User: An arginine borders a largely hydrophobic site on the ethanolamine utilization protein EutN from Planctomycetota.

Target: MQSALVIGNATATVKHPSLDGWRLIVLQPLDIRDEADGFPVLAIDQLGAGKGDRIFFTSDGKYIRDMTGRDDCPIRFAVQGMIDQ

Starting minibinder: GYYMEFYTEEELAAMSKSEVWDAFQASIFYAYEAENGGDVSEEEIEQYDLILKAFKEKFGPFEIDFDAQ

Here is the predicted structure of the unmutated complex.
């Protein structure tokens, strides 16, 4: 579980079933000092996070499989919660 | 700064869906830097565009929006 800043969103005209119906956002992972920690990632968002929001996310494949109901999903990250400012 | 991996069209065409997903995700940094006026070479932007093309072939039309209102 790691914090991140939402820096954008992604729009897919879905042809791959595992992407259908999911909102995708672009996250900049943050370290414990709230500085950029590596490169941006694509994540599923069910919480309605927008650009500029701080969130925490997971790379847990089981969490993502349980969320999507699929084992063929290429998405490796998902928003787990919002961080109150 | 940072670099992306540079791929040929042949290398991208041979990638699995998961490999293309990962290559595209890793390339997003350069599109983000270009949008925000960062130092990004013409070759890096061309590479991002090439990877995005391969991504769309595997996953369909797709677009990222970094626009700050």
């Amino acid at each position: 579980m790691q914090s991140a800043l939402v820096i954008g969103n992604a729009t897919a005209t879905v042809k791959h079933p595992s992407l259908d119906g999911w909102r995708l956002i672009v996250l900049q992972p943050l370290d414990i000092r709230d500085e950029a920690d590596g490169f941006p990632v694509l994540a599923i968002d069910q919480l309605g996070a927008g650009k500029g929001d701080r969130i925490f996310f997971t790379s847990d494949g089981k969490y993502i499989r349980d969320m999507t109901g699929r084992d063929d999903c290429p998405i490796r990250f998902a928003v787990q919660g919002m961080i109150d400012q | 700064g940072y670099y992306m991996e540079f791929y040929t069209e042949e290398e991208l065409a041979a990638m699995s869906k998961s490999e293309v997903w990962d290559a595209f995700q890793a390339s997003i940094f350069y599109a983000y830097e270009a949008e925000n006026g960062g130092d990004v070479s013409e070759e890096e932007i061309e590479q991002y565009d090439l990877i995005l093309k391969a991504f769309k072939e595997k996953f369909g039309p797709f677009e990222i929006d970094f626009d700050a209102q």

How should I read substitutions in this binder?

Advisor: Every structure and binding outcome here is computed, not measured. Each variant is compared with the working design, the best so far, which only an improvement replaces.

User: Tell me whether Glu63→Asp, Phe66→Leu and Asp67→Leu affect binding.

Advisor: They don't appear to in the prediction. Position 66 trades target Ile7 and Lys51 for Val26, while binder Leu67 picks up both, perhaps compensating.

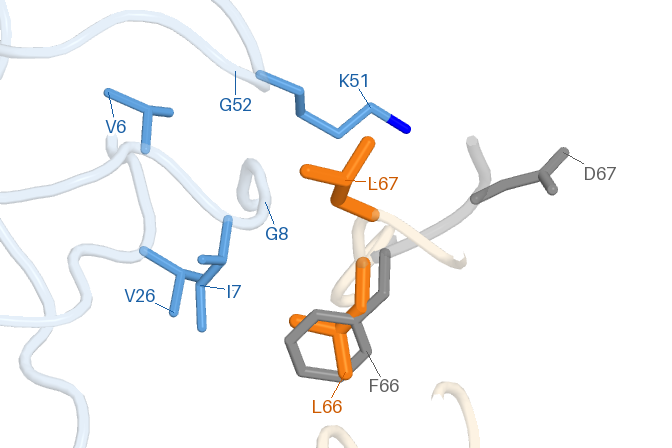
Phe66→Leu and Asp67→Leu (old side chains gray, new orange) beside target Ile7, Val26 and Lys51 (blue). Each close-up shows one of several predicted models, with close polar atoms joined by dashes; the discussion ignores those that don't recur across predictions.

User: Do Ser18→Phe and Phe29→Tyr improve binding?

Advisor: Yes, by prediction, and both carry forward. Where serine only grazed target Arg76, the new ring lies against Asp72 and Pro74, and binder Lys17 gains a salt bridge to that aspartate. Position 29 keeps its partners. The added contacts may explain the gain, though neither substitution is tested alone.

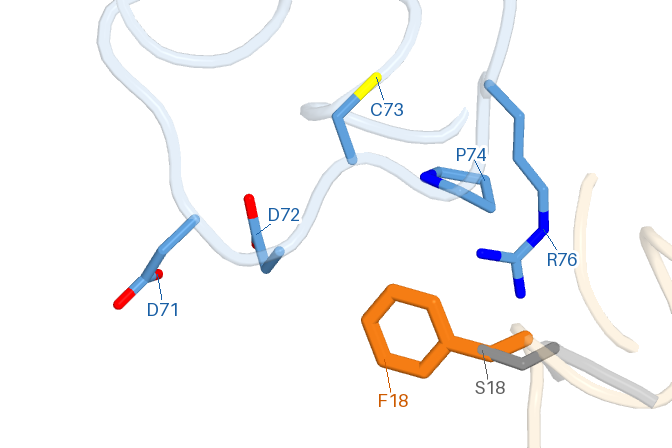
Ser18→Phe beside target Asp72, Pro74 and Arg76.

User: Say what Lys17→Ile and Gln25→Glu do to the interaction.

Advisor: They tighten the modelled interaction and join the working design. Isoleucine keeps target His16 but loses Asp72. Glutamate, like glutamine, touches target Val41 and Phe77 and hydrogen-bonds to Leu42's backbone. These contacts don't explain the improvement.

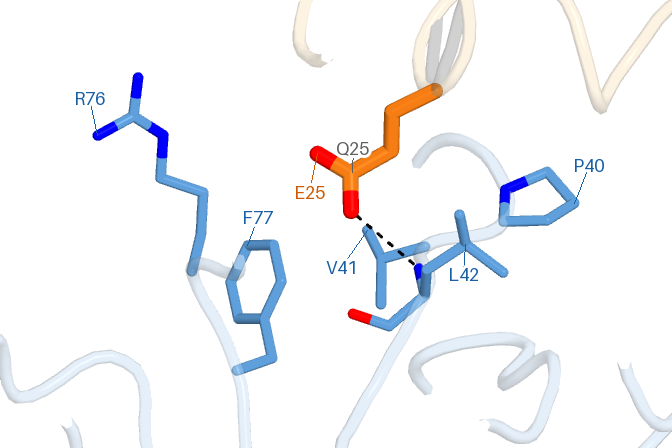
Gln25→Glu beside target Val41, Leu42 and Phe77.

User: What is your best estimate for Tyr2→Glu, Asp22→Ser and Glu63→Ser?

Advisor: Predicted binding weakens. Positions 2 and 63 keep their contacts, but position 22 loses its salt bridge to target Arg76. That is a plausible cause, even though binder Glu25 now pairs with the arginine.

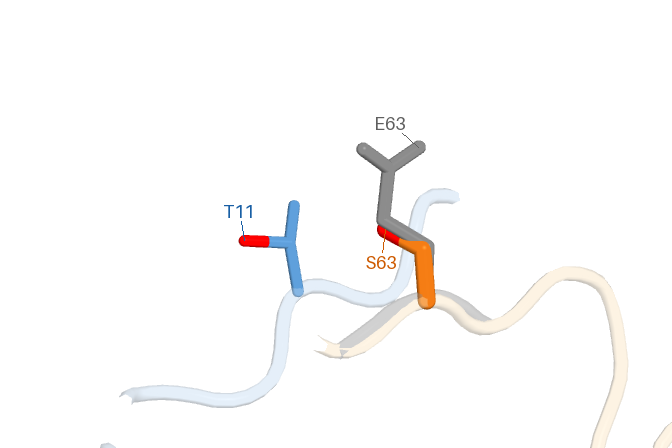
Glu63→Ser beside target Thr11.

User: Tell me whether Phe6→Lys, Glu10→Ala and Tyr30→Phe affect binding.

Advisor: They aren't predicted to. None of these positions touches the target consistently, before or after.

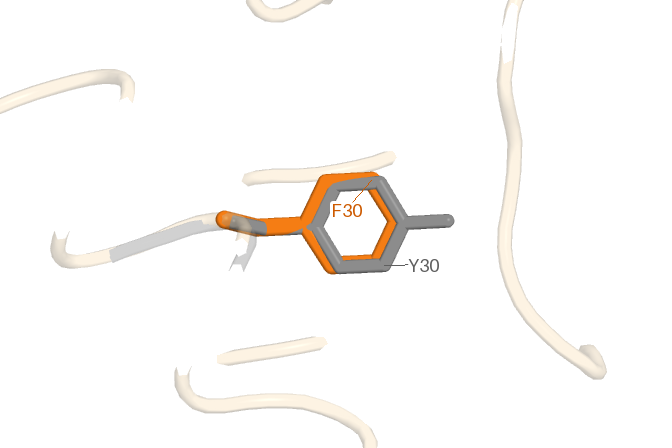
Tyr30→Phe, with no target residue close enough to draw.

User: Do Glu44→Gln and Glu63→Lys improve binding?

Advisor: No, the prediction is roughly neutral. Position 44 makes no lasting contact, and position 63 bonds to target Thr11 backbone to backbone, which probably lets it tolerate a reversed charge.

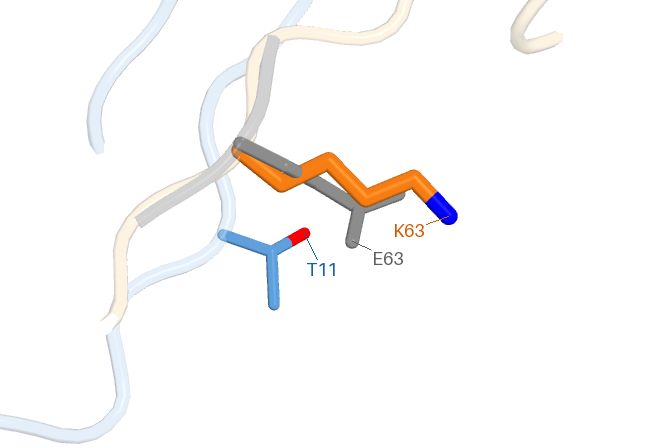
Glu63→Lys beside target Thr11.

User: What do Tyr2→Val, Phe59→Tyr and Phe62→Gln do to the interaction?

Advisor: They loosen it greatly in the model. Binder Phe62 rests on target Ala10, Ala12 and Leu24, a nonpolar patch that glutamine hardly reaches. Backbone bonds to target Thr13 and Lys15 also disappear. Positions 2 and 59 keep their packing, so the lost ring is the leading suspect.

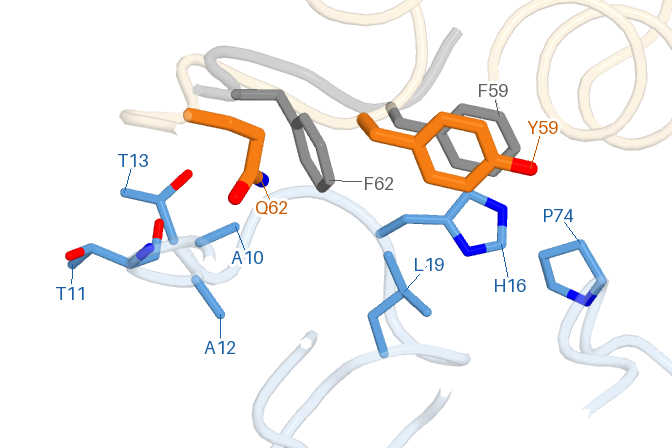
Phe59→Tyr and Phe62→Gln beside target Ala10, Ala12, His16 and Leu19.

User: Would you estimate that Ala23→Val and Glu63→Lys strengthen, weaken or preserve binding?

Advisor: They preserve it, by this prediction. Position 23 stays off the interface and position 63 keeps its backbone bond, although binder Ile64 slips off target Val26.

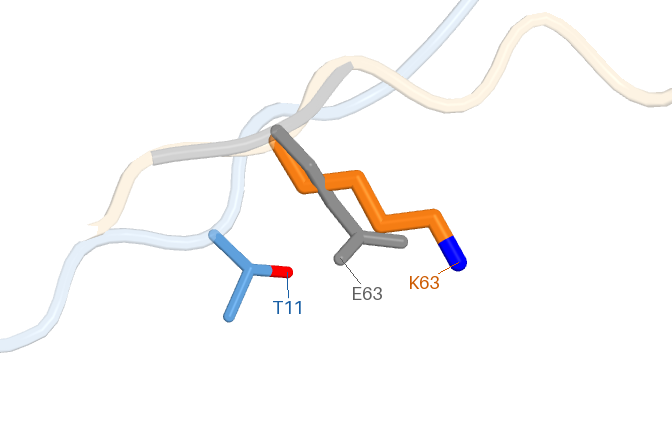
Glu63→Lys next to target Thr11.

User: Tell me whether Phe59→Leu, Glu63→Thr and Ile64→Arg affect binding.

Advisor: They seem to: predicted binding weakens sharply. No reliable pose emerges, so the new contacts are unknown. Leucine may cover target His16, Leu19 and Pro74 less well than the ring, and arginine brings charge where isoleucine met target Val26.

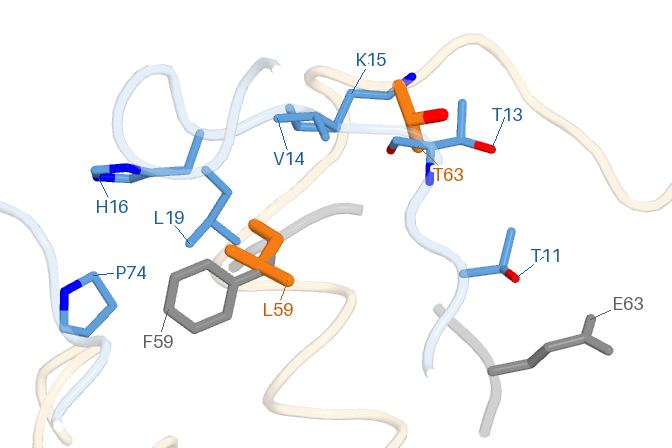
Phe59→Leu and Glu63→Thr, overlaid on the earlier pose, beside target Thr11, His16 and Leu19.

User: Do Ile17→Ala, Glu25→Gln and Tyr29→Arg improve binding?

Advisor: No, expected binding is about the same. Alanine only brushes target His16, and arginine keeps target Phe39 but loses Pro40, suggesting these contacts have some slack. Position 25 retains its partners.

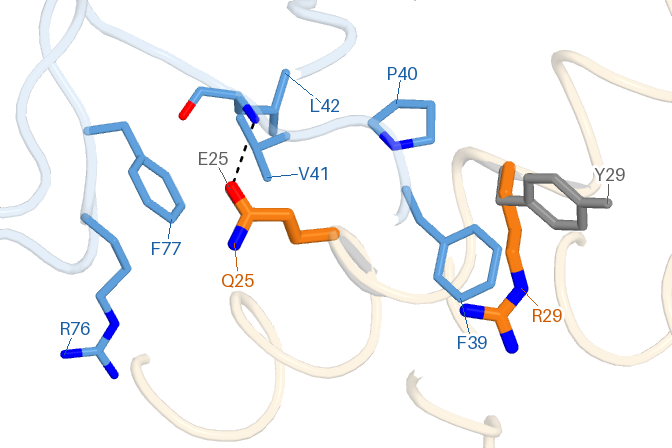
Glu25→Gln and Tyr29→Arg beside target Phe39, Pro40 and Val41.

User: Say what Tyr2→Pro, Phe18→Asp and Tyr29→His do to the interaction.

Advisor: They tighten it in the prediction, and all three enter the working design. Position 18 exchanges packing on target Asp72 and Pro74 for a salt bridge to Arg76, joining binder Asp22 there. Proline leaves target Phe39, while histidine holds both Phe39 and Pro40. A second acid at the arginine may be the benefit, but it isn't isolated.

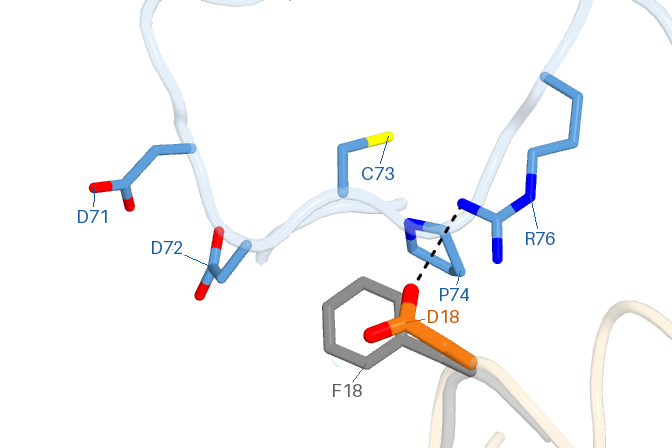
Phe18→Asp beside target Asp72, Pro74 and Arg76.

User: Could you estimate the effect of His29→Phe, Ile64→Asn and Phe66→Leu?

Advisor: Computed binding is far weaker. Polar asparagine loses isoleucine's contact with target Val26, leucine moves from target Ile7 to Val26, and position 29 keeps its partners. Since Phe66→Leu was tolerated earlier, albeit with different companions, suspicion falls mainly on position 64.

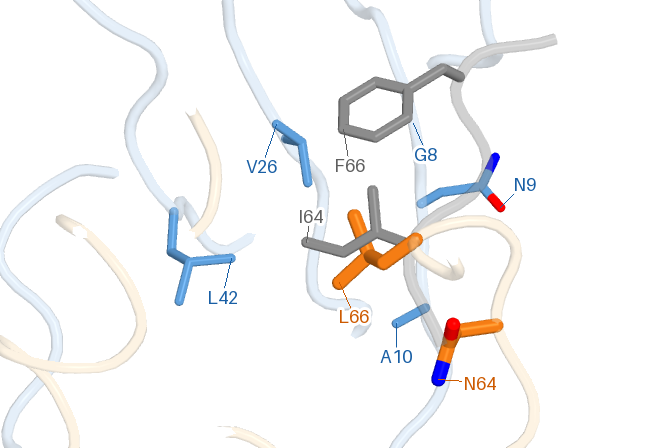
Phe66→Leu and Ile64→Asn, with the old binder overlaid on the new pose, beside target Asn9, Ala10 and Val26.

User: Tell me whether Asp18→Gln, Asp22→Trp and Gly60→Gln affect binding.

Advisor: It seems so: modelled binding drops steeply. Both aspartate salt bridges to target Arg76 vanish, as does binder Phe59's backbone bond to target Lys15. New contacts with target Pro74, and a bridge from binder Glu25 to the arginine, apparently cannot compensate.

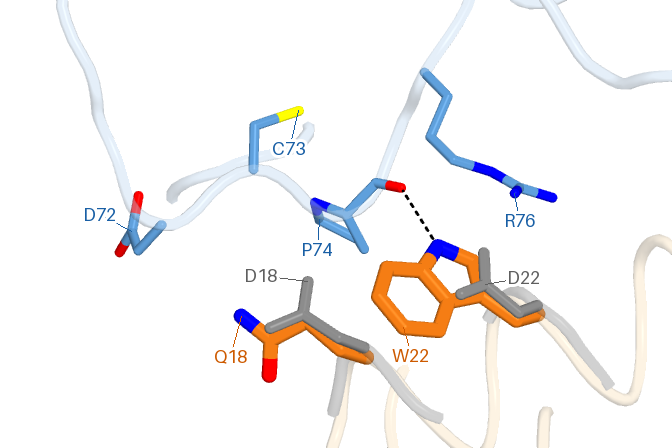
Asp18→Gln and Asp22→Trp beside target Pro74 and Arg76.

User: Do Phe24→Met, Ile28→Val and Phe66→Tyr improve binding?

Advisor: No, they make predicted binding much worse. Methionine nearly loses target Leu42, though valine still reaches it, and binder Phe62 loses target Ala12. Tyrosine keeps the old contacts and adds target Val26. Thinner hydrophobic packing around the target leucine may be responsible.

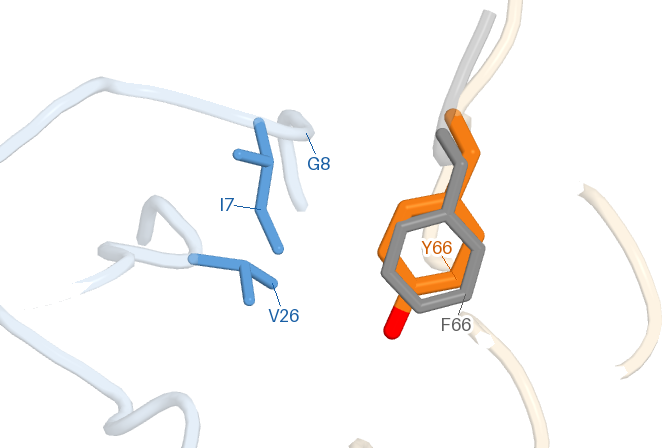
Phe66→Tyr beside target Ile7, Gly8 and Val26.

User: What do Asp18→Leu, Glu25→Leu and Phe66→Arg do to the interaction?

Advisor: They loosen the predicted interaction severely, leaving no trustworthy pose. Judging from the old contacts, removing two acids near target Arg76 could hurt, as could placing a charge against target Ile7.

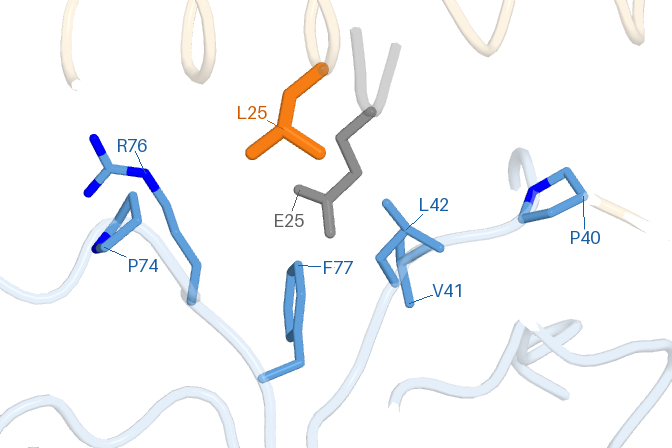
Glu25→Leu beside target Val41, Leu42 and Arg76.

User: What is your estimate for Asp22→Thr and Glu25→Gln?

Advisor: Binding weakens, by this prediction. Threonine offers target Arg76 a hydrogen bond in place of a salt bridge, binder Asp18 loses its bridge too, and glutamine leaves target Phe77. Glu25→Gln appeared in a neutral variant, so position 22 is the likelier cause.

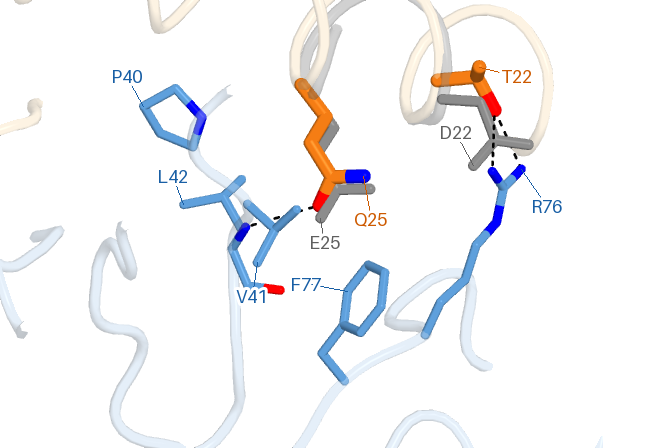
Glu25→Gln and Asp22→Thr beside target Val41, Arg76 and Phe77.

User: Tell me whether Phe59→Asp and Asp67→Glu affect binding.

Advisor: They appear to: computed binding is much weaker, with no dependable pose. Glutamate retains the charge that paired with target Lys51. Aspartate seems the bigger disruption, replacing a ring seated against target His16, Leu19 and Pro74 with a small group that is costly to bury.

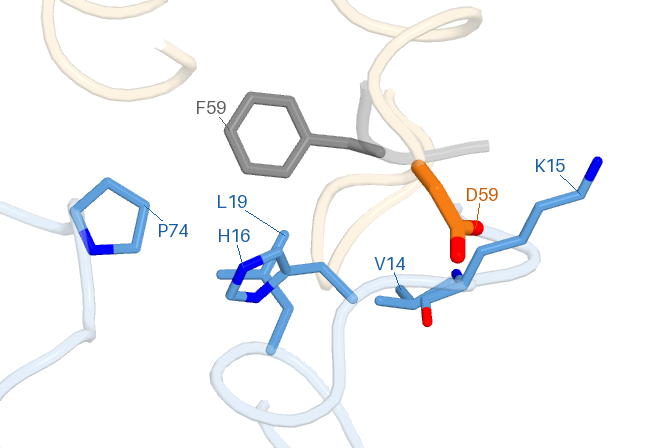
Phe59→Asp, overlaid on the earlier pose, beside target His16, Leu19 and Pro74.

User: Do Glu25→Tyr and Phe62→His improve binding?

Advisor: No, predicted binding is far worse, and the binder cannot be placed with confidence. Tyrosine may crowd the spot where glutamate bonds to target Leu42, and the more polar histidine may suit target Ala10, Ala12 and Leu24 poorly.

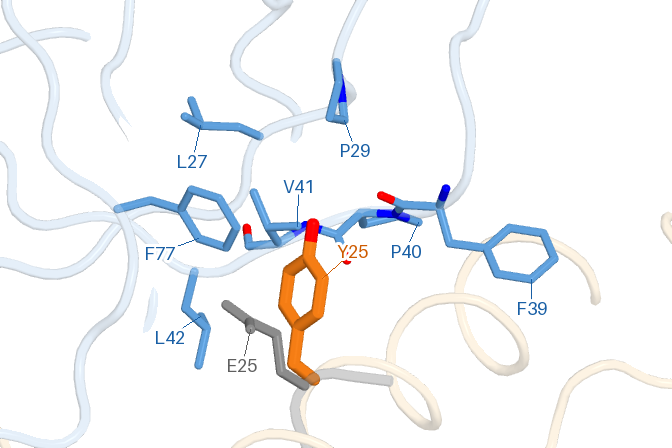
Glu25→Tyr, overlaid on the earlier pose, beside target Val41, Leu42 and Phe77.

User: Which design is best overall?

Advisor: The one carrying Tyr2→Pro, Lys17→Ile, Ser18→Asp, Gln25→Glu and Phe29→His. It is predicted to bind far better than the start, with a confidently modelled interface.

Its sequence: GPYMEFYTEEELAAMSIDEVWDAFEASIHYAYEAENGGDVSEEEIEQYDLILKAFKEKFGPFEIDFDAQ

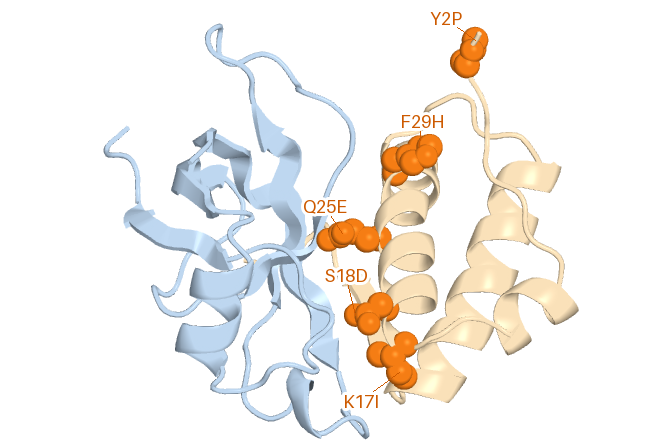
The final complex, with the target pale blue, the binder pale orange and side chains differing from the start as orange spheres.

User: What does this target want from a binder?

Advisor: The predictions favor broad hydrophobic packing with acids alongside, though grouped substitutions make each position's role an inference.

On the binder's second helix, they favor Asp18 and Asp22 facing target Arg76, Phe24 and Ile28 covering target Leu42, and glutamate or glutamine at 25 bonding to that leucine's backbone. Binder Trp21, never varied, spans target Leu19, Leu42, Pro74 and Ile75.

Further along, they favor binder Phe59 against target Leu19 and Pro74, then a strand pairing with the backbone of target Asn9 and Thr11. Nonpolar binder residues Phe62, Ile64 and Phe66 cover target Leu24, Val26 and Ile7 respectively, while binder positions 29 and 63 accept varied side chains.

The predictions argue against removing the acid at binder position 22, shrinking 24 and 28 together, or putting polar or charged side chains at 59, 62, 64 or 66.